Our target is a RES domain-containing protein from Photobacterium: MITNLFRASPEIYLNNLDGKGGSYANGARWNPAGYPIVYLASSASTALLEMANYIPHPELVPDNYRLGRYEIPTNLIDTYDKSKLPKNWDEYPHPQSTQQIGKAWLDNGSNVALRLPSSAVPGGYDDIVIFNPCHPKAGELKFIEALPLAYSSRMFSGLSKD

Our starting binder is this nanobody, numbered sequentially along its chain: QVQLQESGGGLVQAGGSLRLSCAASGRTSSIKVMGWFRQAPGKEREFVTAISLDSDLTNYADSVKGRFTISRDNAKNTAYLQMNSLKPEDTAVYYCAGLERLFSVRPSSWDYWGQGTQVTVSS

In silico complex, binder last:
């Protein structure tokens, strides 16, 4: 069984899965700085929402941004037990508690990927997937295609005052 | 109304090299990505490599990374595939392909196909 995963980024980085981008350099919700990691989304719409948290309007999106689609064997994705989430897991800025969860998972090396809730969706009803590029089976995550990014000003046309 | 013509296939010993060419003619300005696929007997057509013509961004299948290099000649609408350190597993019909949209590894996404050229790698 195959699972689709998604990421919005400049096209030049879509097939770069070494995990040494911005989240490696600065840390992010589920990793401290210095930990190779790739953040993916379980759906195209979640990938768009995750991007929108730091690029909040379509006119700010660089022209070279694309939606990447990836495939991975489903058995290489573990699911984090949501009953163990800290109460502050979805705070902004991200807490150290969620970084320690990701760090522990990366250090354990038990699987290629971990499904976690997206903070872009209230209640954690949509998921992100963190990917460990250092895992021996990391090559099983495959970049499949680049797609146009469906993040247009029409999504915001209702914000105009009448 | 784009035509693609491969050349350069043949028989080579394991460890050897071949260079394939793909010349595009017709309405070539519609092509955004050129690439190569291959099909071994009894197997499905699989992605080998591609180059985006606007940016020279390249993509390679894992099985050929470090051994194969895609390039192109801007003036001639021609893509090249340099194949080094060839293995018997590389034996296949190699197809040039053209794509009017963004990159994909899926054969069904590609718009134009050459007739194919046989590459045979003997042990």
């Amino acid at each position: 069984m195959i699972t689709n995963l998604f990421r919005a980024s400049p096209e030049i980085y879509l097939n770069n899965l070494d995990g040494k981008g911005g989240s490696y350099a600065n840390g992010a919700r589920w990793n401290p700085a210095g930990y190779p990691i790739v953040y993916l989304a379980s759906s195209a719409s979640t990938a768009l929402l995750e991007m929108a948290n730091y690029i909040p309007h379509p006119e700010l999106v660089p022209d070279n941004y694309r939606l990447g689609r990836y495939e991975i064997p489903t058995n290489l994705i573990d699911t984090y037990d949501k009953s163990k989430l800290p109460k502050n897991w979805d705070e902004y800025p991200h807490p150290q508690s969620t970084q320690q969860i990701g760090k522990a998972w990366l250090d354990n090396g038990s699987n290629v990927a971990l499904r976690l809730p997206s903070s872009a969706v209230p209640g954690g009803y949509d998921d992100i997937v963190i990917f460990n590029p250092c895992h021996p089976k990391a090559g099983e995550l495959k970049f499949i295609e680049a797609l146009p990014l469906a993040y247009s000003s029409r999504m915001f046309s209702g914000l105009s005052k009448d | 109304q784009v035509q693609l013509q491969e050349s350069g296939g043949g028989l080579v010993q394991a460890g050897g090299s071949l260079r394939l060419s793909c010349a595009a003619s017709g309405r070539t300005s519609s092509i955004k990505v050129m690439g190569w696929f291959r099909q071994a007997p009894g197997k499905e057509r699989e992605f080998v490599t591609a180059i985006s013509l606007d940016s020279d961004l390249t993509n390679y299948a894992d099985s050929v990374k470090g051994r194969f290099t895609i390039s192109r000649d801007n003036a001639k609408n021609t893509a090249y595939l340099q194949m080094n350190s060839l293995k018997p597993e590389d034996t296949a019909v190699y197809y040039c392909a053209g794509l009017e949209r963004l990159f994909s590894v899926r054969p069904s996404s590609w718009d134009y196909w050459g007739q194919g050229t046989q590459v045979t790698v003997s042990s």

Every structure you will hear about, and every call on binding, comes from computation rather than measurement.

The first mutant is D54R, in the binder's CDR2, where the aspartate has no lasting contact with the target. My guess, going by the prediction, is that D54R weakens binding. The new arginine sits near the target's R66, so repulsion between positive charges is a likely cause. The starting design remains our reference, the best so far.

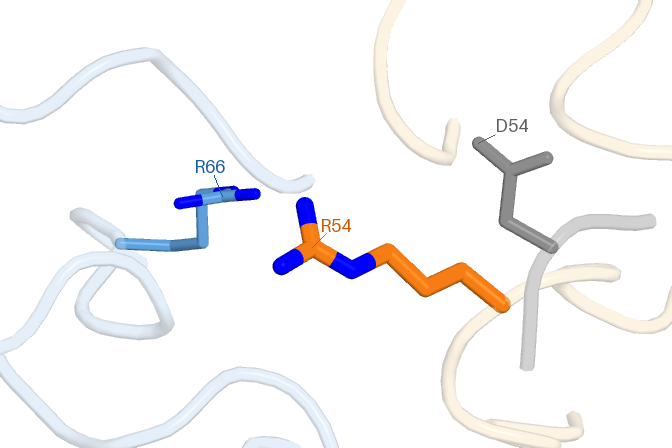
Here is D54R beside target R66, with the old side chain gray, the new one orange and the target blue. In every panel, a dashed line is a polar contact in that particular model; the text follows the consensus of the predictions, so the two can differ.

Next come L57D and N59L in CDR2, with F103K in CDR3. L57 rests against target E11 and I12, N59 hydrogen-bonds to target N15, and F103 lies against target F143 while bonding backbone to backbone with A146. Introduce all three and what you get is a steep decline in predicted binding. No reliable pose emerges. Putting charges in place of two hydrophobic contacts is plausibly costly, but we cannot apportion the blame.

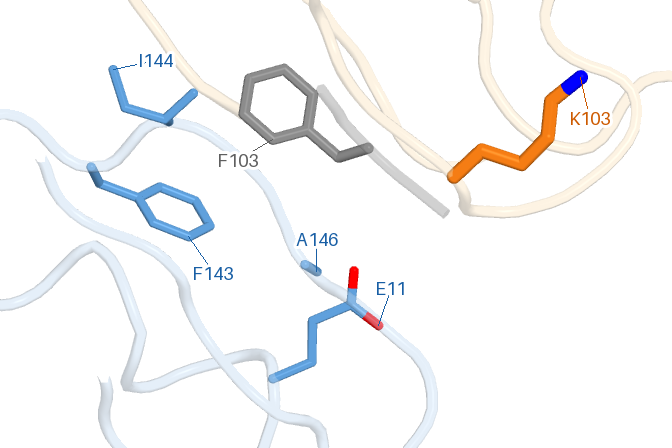
F103K is laid onto the reference pose, near target F143 and A146.

Now take F103W alone, enlarging the ring that meets target F143. This mutant's predicted affinity for the target decreases. The tryptophan keeps the backbone bond and touches target F143, E145 and A146, so lost contacts do not explain the result. Perhaps the larger ring fits less comfortably.

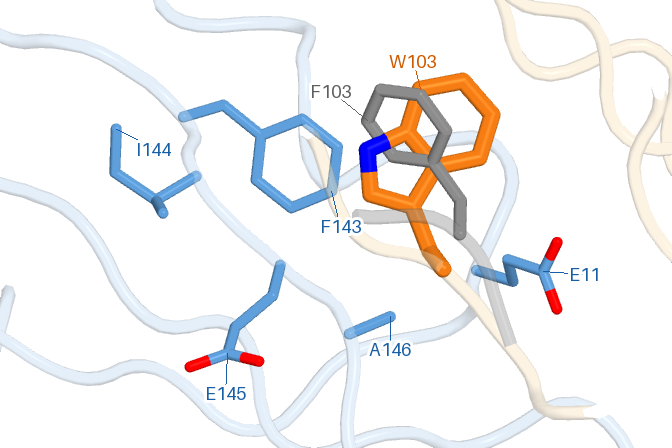
F103W appears with target F143, E145 and A146.

The next mutant combines L57M, F103L and S104P. L57 leans on target E11 and I12, F103 on target F143, and S104 only grazes target I144 and E145. The computed binding outlook is strongly negative, and the binder cannot be placed with confidence. Position 104 lies between two residues that hydrogen-bond to the backbone of a target strand. Proline could distort that pairing, although the other substitutions may contribute.

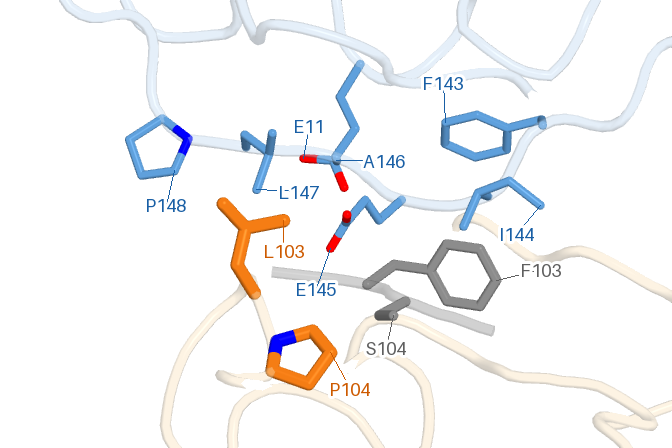
F103L and S104P are overlaid on the reference pose, along target F143 through P148.

Back in CDR2, L53W replaces a leucine that has no regular partner on the target. The predicted verdict on L53W is reduced binding. The tryptophan finds no partner either, so the contacts offer no explanation.

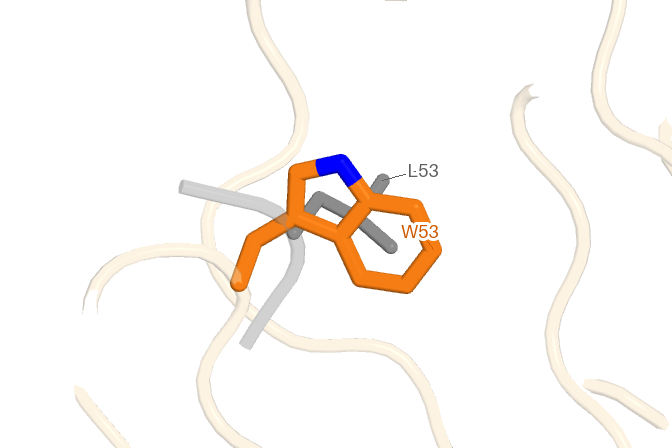
This is L53W, with no target residue near enough to draw.

Consider L102W, S104D and S109Y, all in CDR3. L102 nestles against target R66, A146, L147 and P148, S104 brushes target I144 and E145, and S109 makes no consistent contact. For this mutant, expected affinity relative to the reference falls sharply. There is no trustworthy pose to inspect. Tryptophan may be too bulky, or the aspartate may be repelled by target E145.

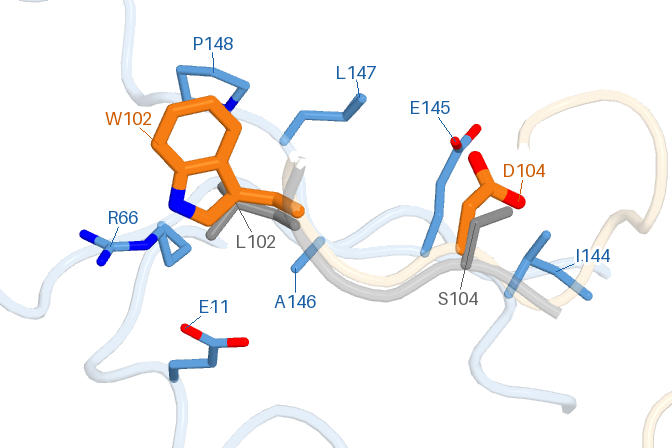
L102W and S104D are placed on the reference pose, with target R66, E145 and P148.

Now we pair L102F with S108E. The leucine occupies that same patch, target R66 and A146 through P148, while S108 has no stable contact. My guess, from the modelling, is that this pair strengthens binding. F102 touches the same residues as the leucine did, and E108 engages none. A flat aromatic ring may cover the patch better, though neither substitution is tested alone. Both carry forward into a new reference.

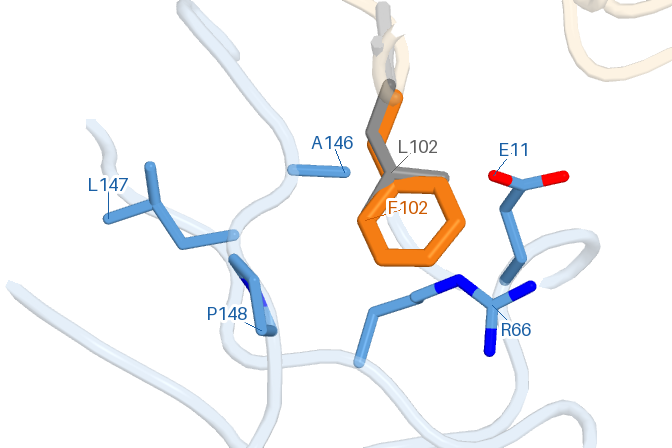
L102F is shown against target R66, A146, L147 and P148.

On that background come F102E and R106N. F102 covers the patch we just saw, while R106, also in CDR3, lies against target I144 and forms a salt bridge with E145, close to the target's positive R69. Introduce these two and you get a large drop in modelled binding. E102 makes a salt bridge to target R66 but loses L147, and N106 merely skims target R69 and I144. Binder R101 picks up a bridge to target E145. Apparently the new charge pairs cannot replace what the ring and the long arginine provide.

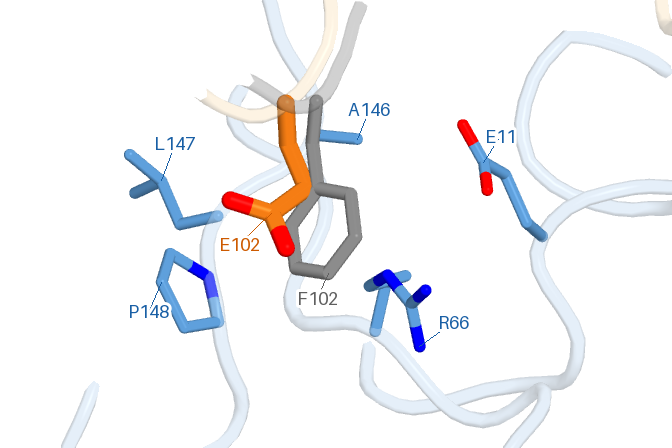
F102E is drawn with target R66 and A146 through P148.

Next we have F103L, V105A and R106K. F103 contacts target F143, V105 both touches target I144 and bonds to its backbone, and R106 meets target I144 and E145. The mutant's computed affinity decreases. The backbone bonds survive, lysine reproduces the arginine's contacts, and binder N59 now touches target F143. However, L103 and A105 no longer pack against the strand, which suggests that backbone pairing needs support from the side chains.

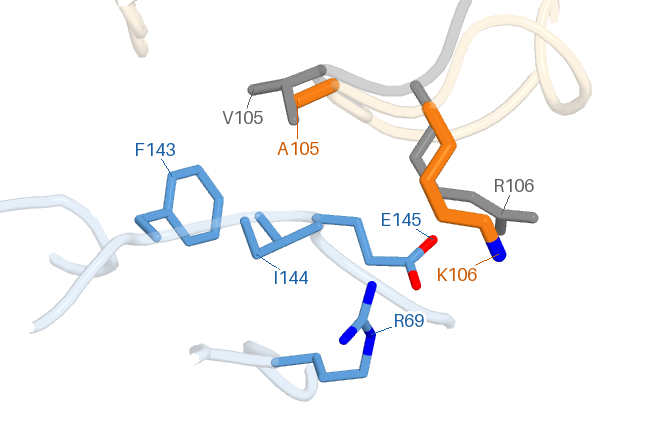
R106K and V105A appear beside target R69, I144 and E145.

The following mutant carries S52R, F102I and S104N. In the reference, S52 of CDR2 hydrogen-bonds to target E11, F102 covers the patch by target R66, and S104 lightly touches target I144 and E145. The predicted binding outlook is negative. R52 gains a salt bridge to target E11 but approaches the like-charged R66, I102 loses target L147, and N104 hydrogen-bonds to target E145. Elsewhere, binder R106 trades target E145 for E71 and leaves R69, while framework D62 loses its bridge to target K142. The new polar contacts seem not to repay the disruption.

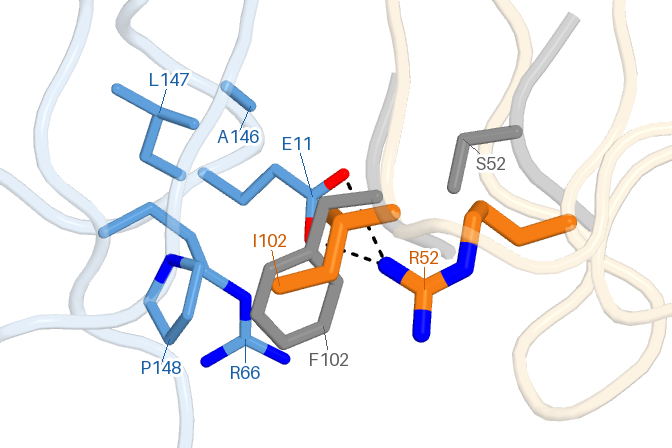
F102I and S52R are shown with target E11, R66 and L147.

What about S55N with V105I? S55, in CDR2, hydrogen-bonds to target E11 and touches I12, and V105 sits on target I144. The computed verdict is essentially unchanged binding, so we keep the reference. I105 preserves the valine's contacts, while N55 only grazes target E11. Both substitutions may be tolerated, or a gain at one may offset a loss at the other.

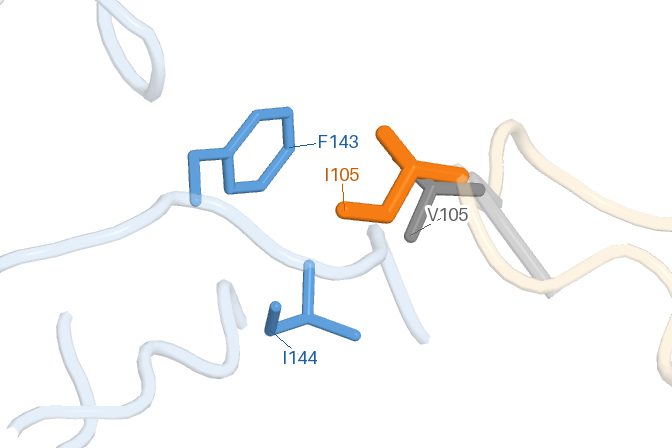
V105I sits beside target F143 and I144.

Then come S55D and F102A, changing the serine bonded to target E11 and the ring lying on target R66 and A146 through P148. For this mutant, predicted affinity falls far below the reference. No dependable pose is found. I would infer that aspartate is unwelcome beside the negative target E11, that alanine is too small to cover the patch, or both.

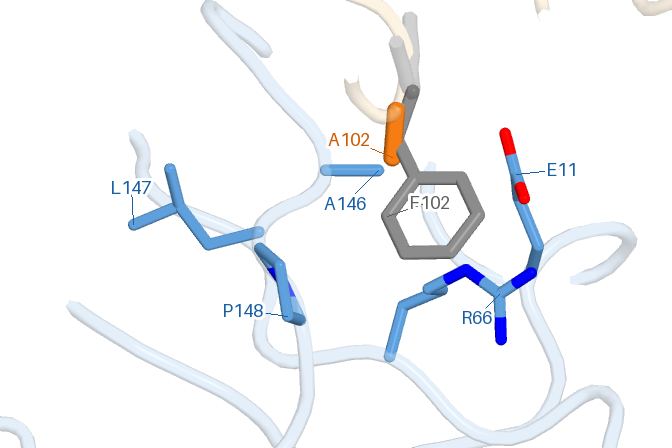
F102A is superimposed on the reference pose, near target R66 and A146 through P148.

Within CDR2, we turn to S55Y and D56I. S55 contacts E11 and I12 on the target's helix, and D56 just brushes I12. My guess, on the computed evidence, is that these substitutions greatly weaken binding. Y55 holds no persistent contact, and I56 still only skims target I12. Tyrosine may be too large for the serine's place, with the isoleucine adding little in return.

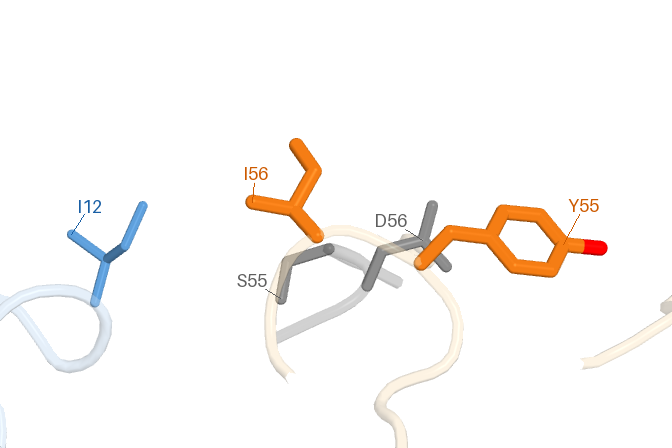
S55Y and D56I are shown near target I12, with the old binder laid onto the new pose.

P107E changes a CDR3 proline that has no sustained contact with the target. Introduce it and what you get is an improvement in predicted binding. The glutamate has no steady partner either, so direct contacts do not account for the gain. Altered loop flexibility or overall charge could be responsible. P107E joins the reference.

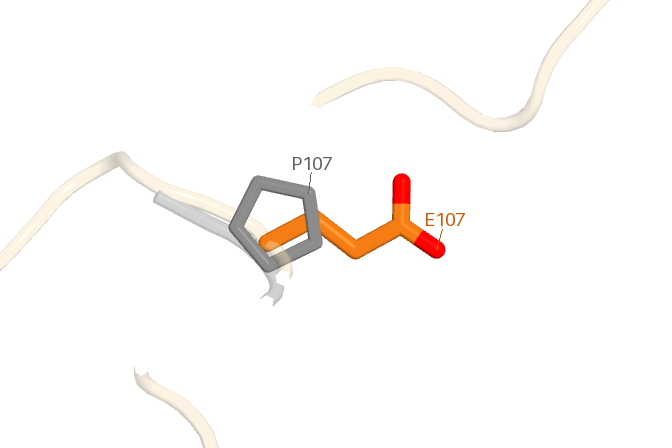
Here is P107E, with no target residue within drawing distance.

E100G, earlier in the same loop, also replaces a residue without a regular target contact. The mutant's expected affinity decreases. Glycine makes no contact of its own, leaving the reason open. Its extra flexibility might loosen the shape in which CDR3 meets the target.

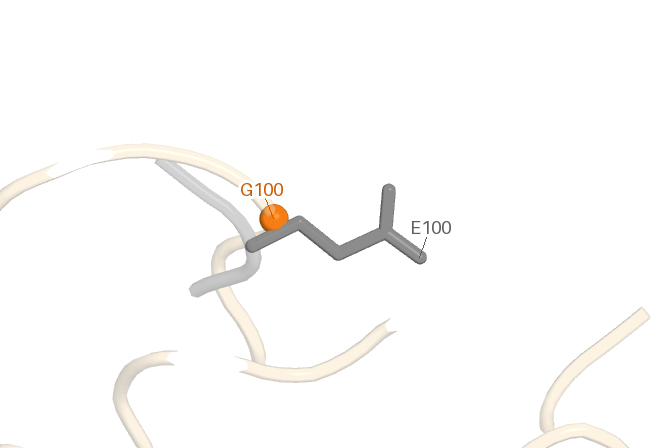
E100G is shown without target residues, as none lies close enough.

Now consider F102Y, S109K and W110Y, all in CDR3. F102 rests on target R66, A146, L147 and P148, while neither S109 nor W110 consistently reaches the target. The modelled binding outlook is positive. Y102 retains target R66, A146 and P148, K109 brushes target E145, and Y110 stays unengaged. Tyrosine keeps an aromatic face on the patch, and lysine may benefit from the nearby negative charge, but the contacts single out no cause. All three substitutions enter the reference.

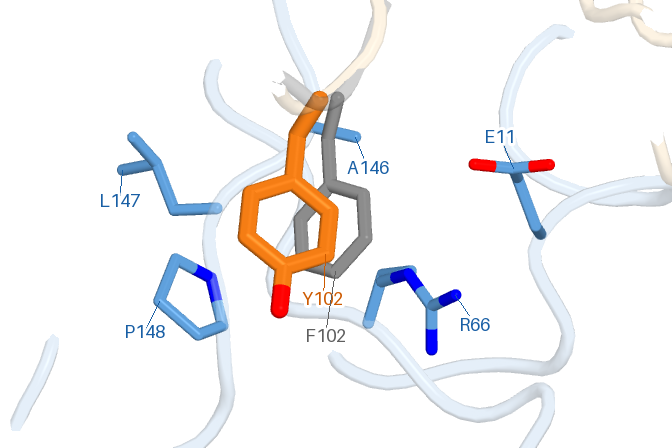
F102Y appears against target R66, A146, L147 and P148.

Take S55T, L57G and Y102L. In this reference, S55 hydrogen-bonds to target E11, L57 fits against target E11, I12, N15 and F143, and Y102 covers target R66, A146 and P148. The predicted verdict is much reduced binding. T55 keeps the hydrogen bond and reaches target N64, and L102 still occupies its patch, but G57 scarcely meets target I12. Binder D54 gains a bridge to target R66 while nearing the like-charged E11, and binder N59 exchanges its bond to the backbone of target F143 for packing. Losing the leucine at 57 is a plausible cause, perhaps compounded by losing the ring at 102.

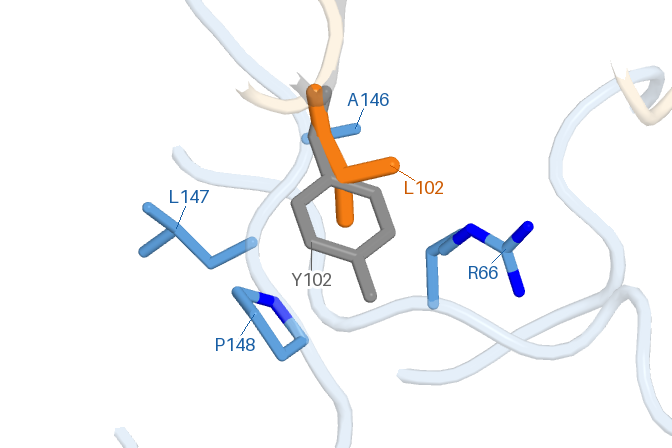
Y102L is drawn beside target R66, A146, L147 and P148.

The best design overall therefore carries L102Y, P107E, S108E, S109K and W110Y. It has a confidently modelled interface and is predicted to bind far better than the start.

Here is its sequence: QVQLQESGGGLVQAGGSLRLSCAASGRTSSIKVMGWFRQAPGKEREFVTAISLDSDLTNYADSVKGRFTISRDNAKNTAYLQMNSLKPEDTAVYYCAGLERYFSVREEKYDYWGQGTQVTVSS

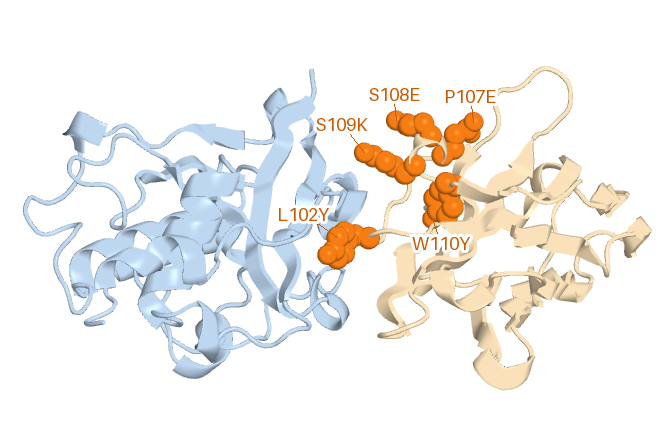
This is the whole final complex, with the target pale blue, the binder pale orange and the side chains that differ from the start as orange spheres.

So what does this target want from a binder? The predictions favor a CDR3 that pairs with the target's strand, with backbone bonds from binder 103 to target A146 and from binder 105 to target I144. Around those bonds, they favor phenylalanine at binder 103, valine or perhaps isoleucine at 105, and phenylalanine or tyrosine at 102 to cover target R66, A146 and P148. A long positive side chain at binder 106 reaches target I144 and E145. Glutamate at binder 107 is expected to help even without a direct contact.

In CDR2, the favored design has small polar side chains at 52 and 55 bonding to target E11, leucine at 57 between the target's helix and F143, and asparagine at 59 bonding to target N15. Framework D62 adds a salt bridge to target K142.

The predictions argue against arginine near target R66, tryptophan at binder 53 or 103, and glycine at binder 100. Less certainly, because these substitutions come in combinations, they also disfavor proline within the strand-pairing segment, a bulky or acidic residue at binder 55, and charged or tiny side chains in place of the binder's hydrophobic contacts at 57, 102, 103 and 105.